Q: A threonine in a loop of the target, a cell division protein from Bacilli, sits against two CDRs of a nanobody. What does the surface around it ask of a binder?

The target is: MMPVIIHITYIKAPIEVCFNLARSVEAHMKTTSQTNERAVDGVITGLFEKGDCVTWEATHFGVKQRLTAKIIEMVRPNFFIDVQVKGAFQSFTHTHEFTEIHYGTMMKDTFVYHAPFGIIGRVADKLFLEKYMQGFIESRSNELKHLAELRMREMKSE

The starting nanobody is: EVQLVESGGGLVQAGGSLRLSCAASGFTFSSHTMGWYRQAPGKQRVVVASINTDGDPQYPDSVKGRFTISRDNAKNTVYLQMNSLKPEDTAVYYCAKIADYWRNNKNHWGQGTQVTVSS

Folding the sequences together gives this model.
């Protein structure tokens, strides 16, 4: 049975802003300074589209790691889905969903994965890896929320 | 309207170098990420370099260490220095104004400049 992580974020910004922010290479790198995440291959700039691949290089546990993801489905502005093509997991699927609410947008992240192969997979406690992934997704979602809401304040001052 | 005009392409032997330039107008150049793309015959247009508003460059592995993107905001110009050229680098090279998430969500392109690398 694969772990399923669900995180819901409420953002005071229009759905189009949140959707485009979530698929922006530049926004992604701007909001991940702690992991020093960079796009190193594939679509390295701009907004992702269905069929795009990107290779991310980020630091986790003090070690640089690479992961290649592909956008396999996109319905603007409601959702998009990316999957691992190459990386440490046996597999993952990340579903990004966006719903209009009266004061902004509800963003729902669903992350389904199989743990890494081999010795790392065996020694990685199910609870430890799941807790790490929950924290990672929450942190990323809060940074996205912050950037979207900052953008809205900037638009009001124009 | 956005205008992007590439120059500096040409024919060069493998191992050689070329410097491409892109003159930009019709928008606030310093507030946008700029990029270089290329399109070989029968292939999709792909990115080979980007440079953000702070001057930080990004490159795919295929050209890393050989290509250098730079920008001069005073001249509204972006450059691509291409070294150690290979026949595989033969393509039409396009300058691009890169889409951002809070404004226009599509790239703008120049007309392109041909780079041909002979063996």
């Amino acid at each position: 049975m694969m772990p399923v992580i669900i995180h819901i974020t409420y953002i005071k910004a229009p759905i189009e802003v949140c959707f485009n922010l979530a698929r922006s290479v530049e926004a992604h790198m701007k909001t991940t300074s702690q992991t020093n995440e960079r796009a190193v291959d594939g679509v390295i700039t701009g907004l992702f589209e269905k069929g795009d691949c990107v290779t991310w290089e980020a630091t986790h546990f003090g070690v640089k790691q690479r992961l290649t993801a592909k956008i396999i489905e996109m319905v603007r502005p409601n959702f998009f889905i990316d999957v691992q093509v190459k990386g440490a997991f046996q597999s993952f699927t990340h579903t990004h969903e966006f719903t209009e609410i009266h004061y902004g947008t509800m963003m729902k992240d669903t992350f389904v994965y199989h743990a890494p192969f081999g010795i790392i997979g065996r020694v990685a406690d199910k609870l430890f890896l799941e807790k790490y992934m929950q924290g990672f997704i929450e942190s990323r979602s809060n940074e996205l929320k912050h950037l979207a809401e900052l953008r809205m304040r900037e638009m009001k001052s124009e | 309207e956005v205008q992007l005009v590439e120059s500096g392409g040409g024919l060069v032997q493998a191992g050689g170098s070329l410097r491409l330039s892109c003159a930009a107008s019709g928008f606030t150049f310093s507030s946008h990420t700029m990029g270089w793309y290329r399109q070989a015959p029968g292939k999709q247009r792909v990115v080979v370099a980007s440079i953000n508003t702070d001057g930080d460059p990004q490159y795919p592995d295929s050209v890393k260490g050989r290509f250098t993107i730079s920008r001069d905001n005073a001249k509204n110009t972006v450059y691509l220095q291409m070294n150690s050229l290979k026949p595989e680098d033969t393509a039409v090279y396009y300058c691009a104004k890169i889409a951002d998430y809070w404004r226009n969500n599509k790239n703008h392109w120049g007309q392109g400049t041909q780079v041909t690398v002979s063996s």

A: Every structure and binding outcome here is computed by a predictive model, and none is measured. That threonine is Thr45, counting sequentially along each chain rather than by an antibody scheme.

Q: Binder Trp102, in CDR3, rests against target Arg151. How does binding shift, if at all, with Trp102Tyr?

A: It shows no real predicted shift, so the starting design remains the current lead. Tyrosine also lies against Arg151, suggesting that either aromatic ring serves.

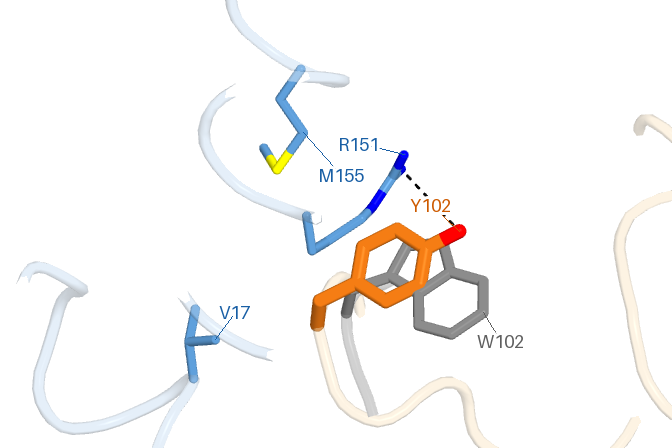
Trp102Tyr near Val17, Arg151 and Met155, with the old side chain gray, the new one orange and target residues blue. Here and below, any dashes link polar atoms that lie close in one sampled model; the description keeps to bonds found in a majority of the models.

Q: Binder Ile98, also in CDR3, touches target Thr45. What would you expect Ile98Asn to do to binding?

A: Probably weaken it. The variant has no reliable modelled pose, but a polar amide may be a poor partner for the threonine's methyl group.

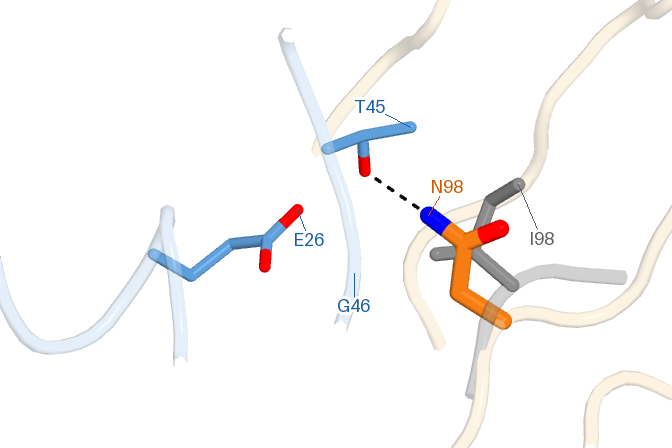
Ile98Asn beside target Glu26, Thr45 and Gly46.

Q: In CDR2, binder Gln58 meets target Met29. Is Gln58Glu harmful or helpful?

A: Harmful, by prediction, and the binder's placement becomes uncertain. The shape hardly changes, so the added negative charge is the likely cause.

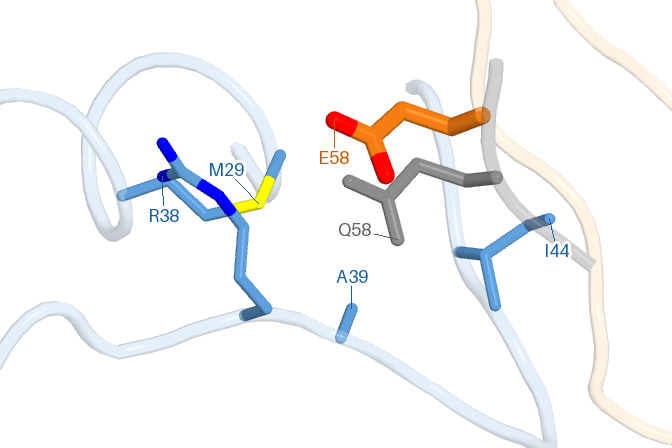
Gln58Glu with target Met29, Arg38, Ala39 and Ile44.

Q: Binder Thr33, in CDR1, grazes target Glu26 and Thr45. Is Thr33His/Ile98Phe, which also replaces the isoleucine on Thr45, worse at binding than the current lead?

A: No, it is predicted to be about equivalent, and it is not kept. His33 makes no lasting contact, while Phe98 covers target Thr45 and Gly46. The pose moves: binder Gln44 reaches target Cys53, binder Arg45 meets target Asp52 and hydrogen-bonds to the Leu47 backbone, and binder Tyr101 leaves target Asn20. The gains and losses may cancel.

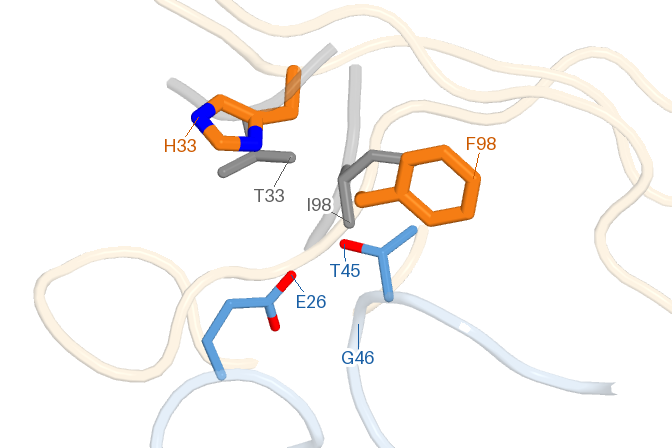
Thr33His/Ile98Phe near target Glu26, Thr45 and Gly46.

Q: Binder Tyr101, in CDR3, lies against target Asn20, Leu21, Ser24 and Ala27. How does binding shift with Ile98Leu/Tyr101Phe, which alters the Thr45 contact too?

A: It shifts sharply downward in the prediction, leaving no dependable pose. Leucine's different branching or the missing hydroxyl could be responsible, and this pair cannot separate them.

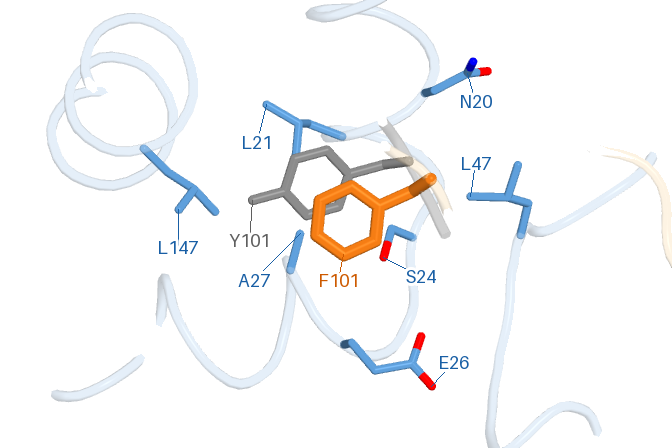
Tyr101Phe among target Asn20, Leu21, Ser24, Ala27 and their neighbours.

Q: Binder Ser50, in CDR2, also touches target Thr45. What would you expect from Ser50Thr?

A: Probably much weaker binding. No convincing complex emerges, which suggests that even one extra methyl group crowds this spot.

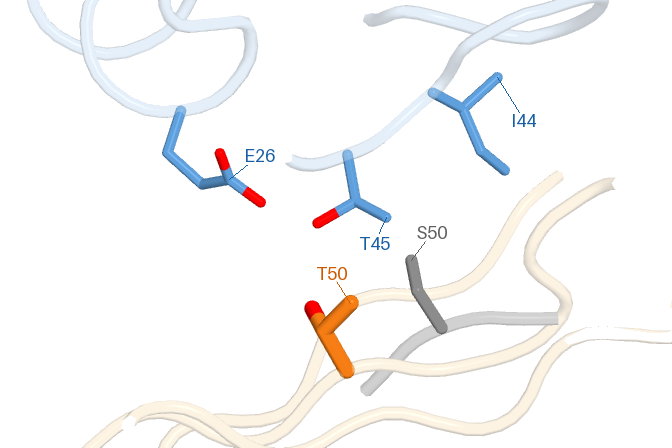
Ser50Thr beside target Glu26, Ile44 and Thr45.

Q: Is Ser50Tyr/Gln58Asp, changing the binder's contacts with target Thr45 and Met29, harmful or helpful?

A: Very harmful, as modelled, with contacts too uncertain to describe. Bulk at 50 and negative charge at 58 are both plausible causes, given the single substitutions there.

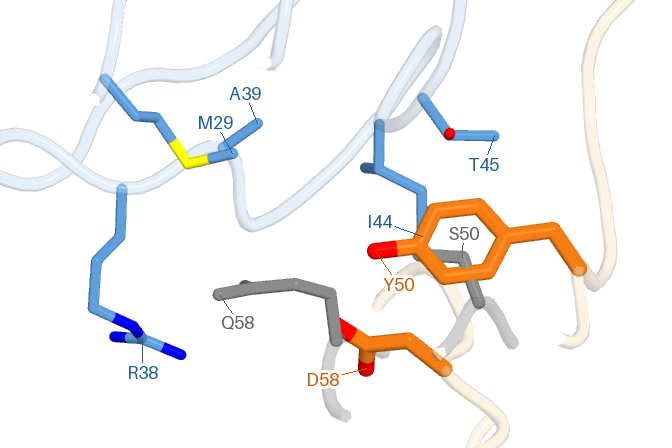
Ser50Tyr/Gln58Asp with target Met29, Arg38, Ala39, Ile44 and Thr45.

Q: Returning to the binder's isoleucine on target Thr45, is Ile98Arg worse than the current lead?

A: Yes, it is predicted to be far worse and finds no clear pose. A long, charged side chain probably fits badly here and is costly to strip of water.

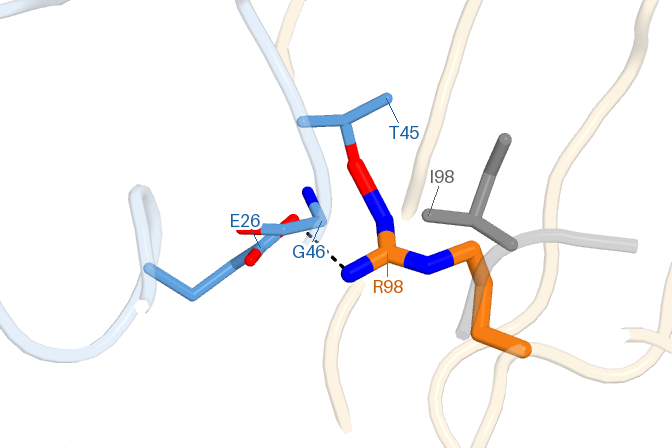
Ile98Arg near target Glu26, Thr45 and Gly46.

Q: How does binding shift with Gln58Ile/Ile98Gln, which swaps the binder side chains facing target Met29 and Thr45?

A: Computed binding drops steeply, and the pose is unreliable. An amide at 98 may repeat asparagine's problem, though losing the amide at 58 could matter too.

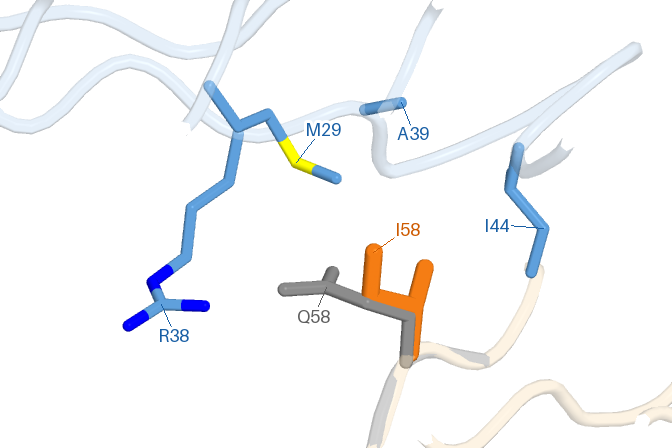
Gln58Ile, laid onto the earlier design's pose, with target Met29, Arg38, Ala39 and Ile44.

Q: What would you expect from Ile98Val, at that same contact with target Thr45?

A: Probably stronger binding, and this variant becomes the current lead. Valine still rests on Thr45. It keeps isoleucine's nonpolar, beta-branched character with one carbon fewer, which may fit the loop more comfortably.

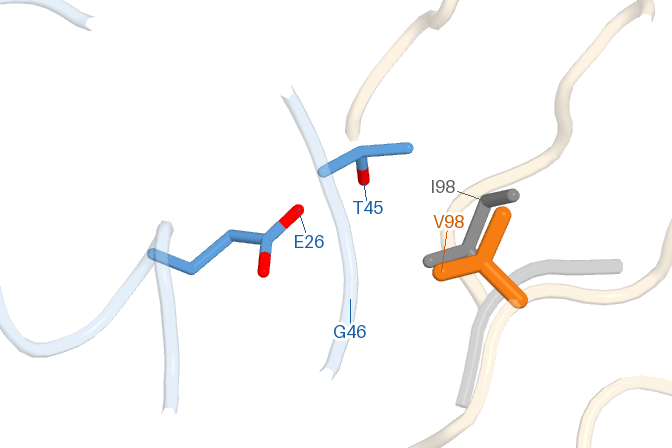
Ile98Val beside target Glu26, Thr45 and Gly46.

Q: Binder Tyr59, in CDR2, only brushes target Val40 and Ile44. Is Tyr59Phe harmful or helpful?

A: Neither, the prediction suggests, so tyrosine stays. Phenylalanine skims the same residues, and the hydroxyl seems to contribute little.

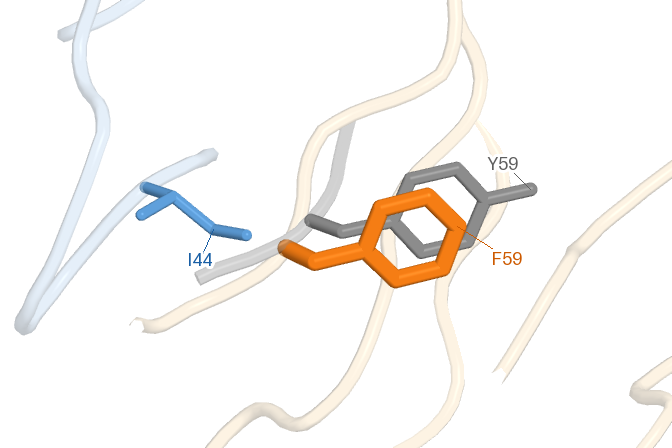
Tyr59Phe near target Ile44.

Q: Binder Asn104, in CDR3, has no consistent contact with the target. Is Asn104Asp worse than the current lead?

A: No, it is predicted to be better, and it is carried forward with Val98. Aspartate makes no stable contact either, so the contacts do not explain the gain.

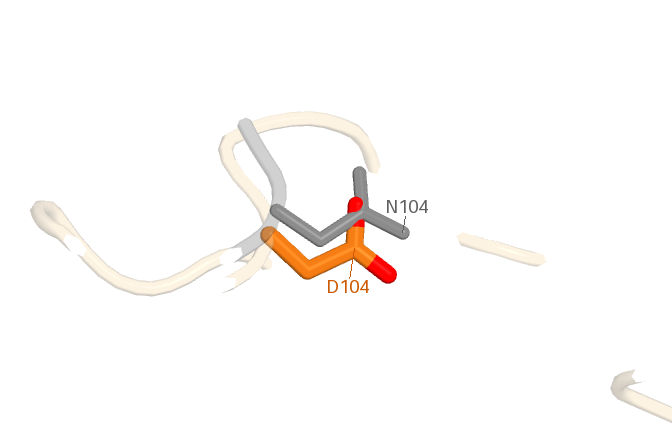
Asn104Asp, with no target residue close enough to draw.

Q: Next door, binder Arg103 lightly touches target Arg151. How does binding shift with Arg103Pro?

A: It shifts upward in the model, and Pro103 joins the current lead. Proline also just grazes Arg151, but its neighbours rearrange. Binder Tyr101 leaves target Ser24, gaining Val17 and a backbone hydrogen bond with Asn20, while binder Trp102 trades target Arg151 for Val17. Proline may stiffen CDR3 in a useful shape, and removing a positive charge near Arg151 may also help.

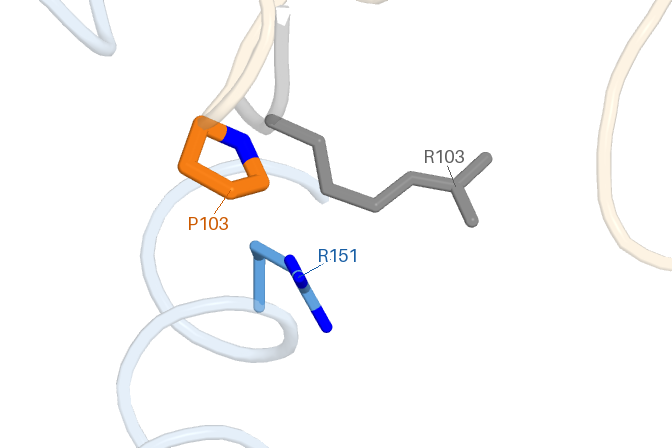
Arg103Pro beside target Arg151.

Q: Besides that hydrogen bond, binder Tyr101 now nestles among target Val17, Asn20, Leu21 and Arg151. What would you expect Tyr101Ser to do to binding?

A: Probably weaken it, so tyrosine stays. Serine hydrogen-bonds to Arg151 but gives up the ring's packing, apparently a poor exchange. Elsewhere, binder Trp102 picks up target Glu16, and binder Asp61 loses its packing and backbone hydrogen bond with target Asp41.

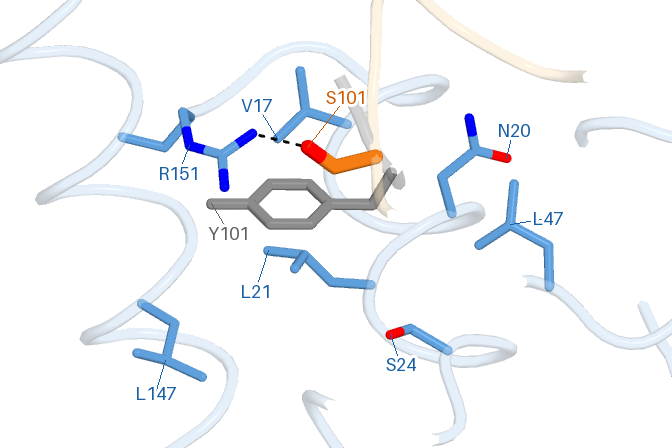
Tyr101Ser among target Val17, Asn20, Leu21, Arg151 and their neighbours.

Q: Binder Gln58 now touches target Met29 and hydrogen-bonds to the Ile44 backbone, while binder Asn105, in CDR3, skims target Asn20 and Leu47. Is Gln58Asn/Asn105Ala harmful or helpful?

A: Helpful, by prediction, and both substitutions are kept. Asn58 hydrogen-bonds to the backbone of target Ala39 and leans on Ile44, while Ala105 only brushes target Asn20, Arg23 and Leu47. The shorter amide may suit that backbone, but neither substitution can be credited alone.

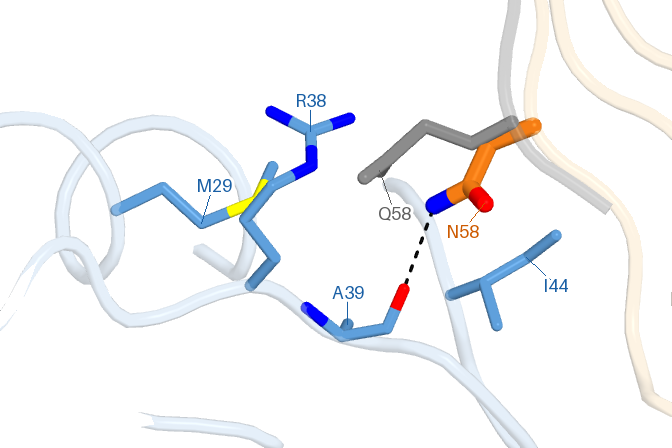
Gln58Asn with target Met29, Arg38, Ala39 and Ile44.

Q: Binder Ser50 still sits against target Thr45. Is Ser50Leu worse than the current lead?

A: Yes, its predicted binding is far worse, with no trustworthy pose. As with threonine and tyrosine, the likeliest reason is a lack of room.

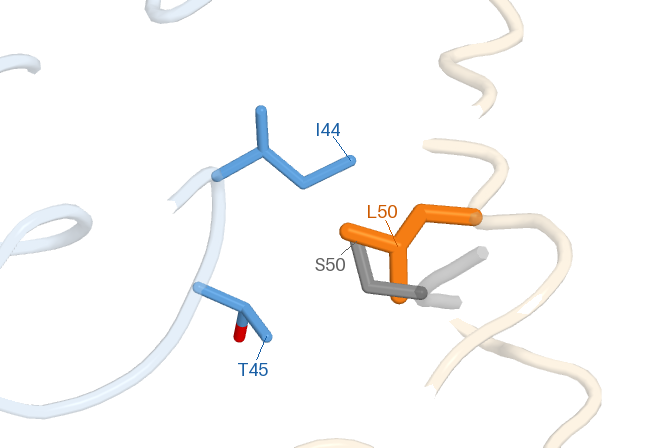
Ser50Leu beside target Ile44 and Thr45.

Q: Which design ranks highest overall?

A: The one carrying Gln58Asn/Ile98Val/Arg103Pro/Asn104Asp/Asn105Ala. It is predicted to bind far better than the start, and its interface is modelled with confidence.

Its sequence is: EVQLVESGGGLVQAGGSLRLSCAASGFTFSSHTMGWYRQAPGKQRVVVASINTDGDPNYPDSVKGRFTISRDNAKNTVYLQMNSLKPEDTAVYYCAKVADYWPDAKNHWGQGTQVTVSS

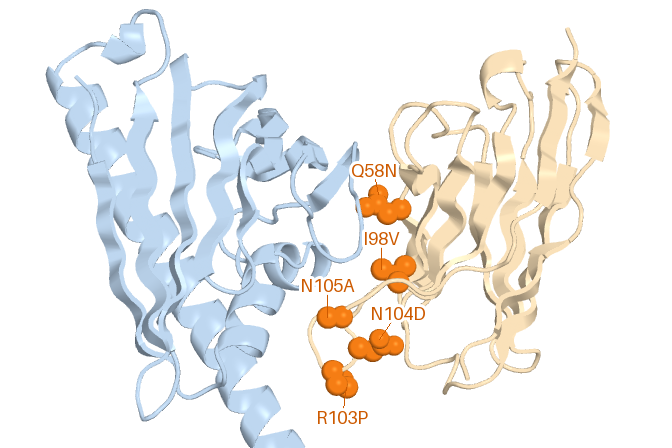
The final complex, with the target pale blue, the binder pale orange and side chains that differ from the start as orange spheres.

Q: So what does this target want from a binder?

A: Against target Thr45, the predictions favor compact binder side chains: serine at 50 and nonpolar valine at 98, although phenylalanine is tolerated there alongside His33 in a shifted pose. On the target's helices they favor aromatic rings, with Tyr101 across Val17, Asn20, Leu21 and Arg151, and Trp102 on Val17 and Met155. Proline at 103 and aspartate at 104 help despite little or no direct contact, and a neutral asparagine at 58 does well when paired with Ala105.

Other modelled contacts go untested: binder Val47 on target Ile44, Pro60 on target Asp41, Ala99 on target Leu47, and the salt bridge from Asp61 to target Arg66. The predictions argue against enlarging binder position 50, putting a polar or charged group at 98, placing an acid at 58, or removing the ring at 101.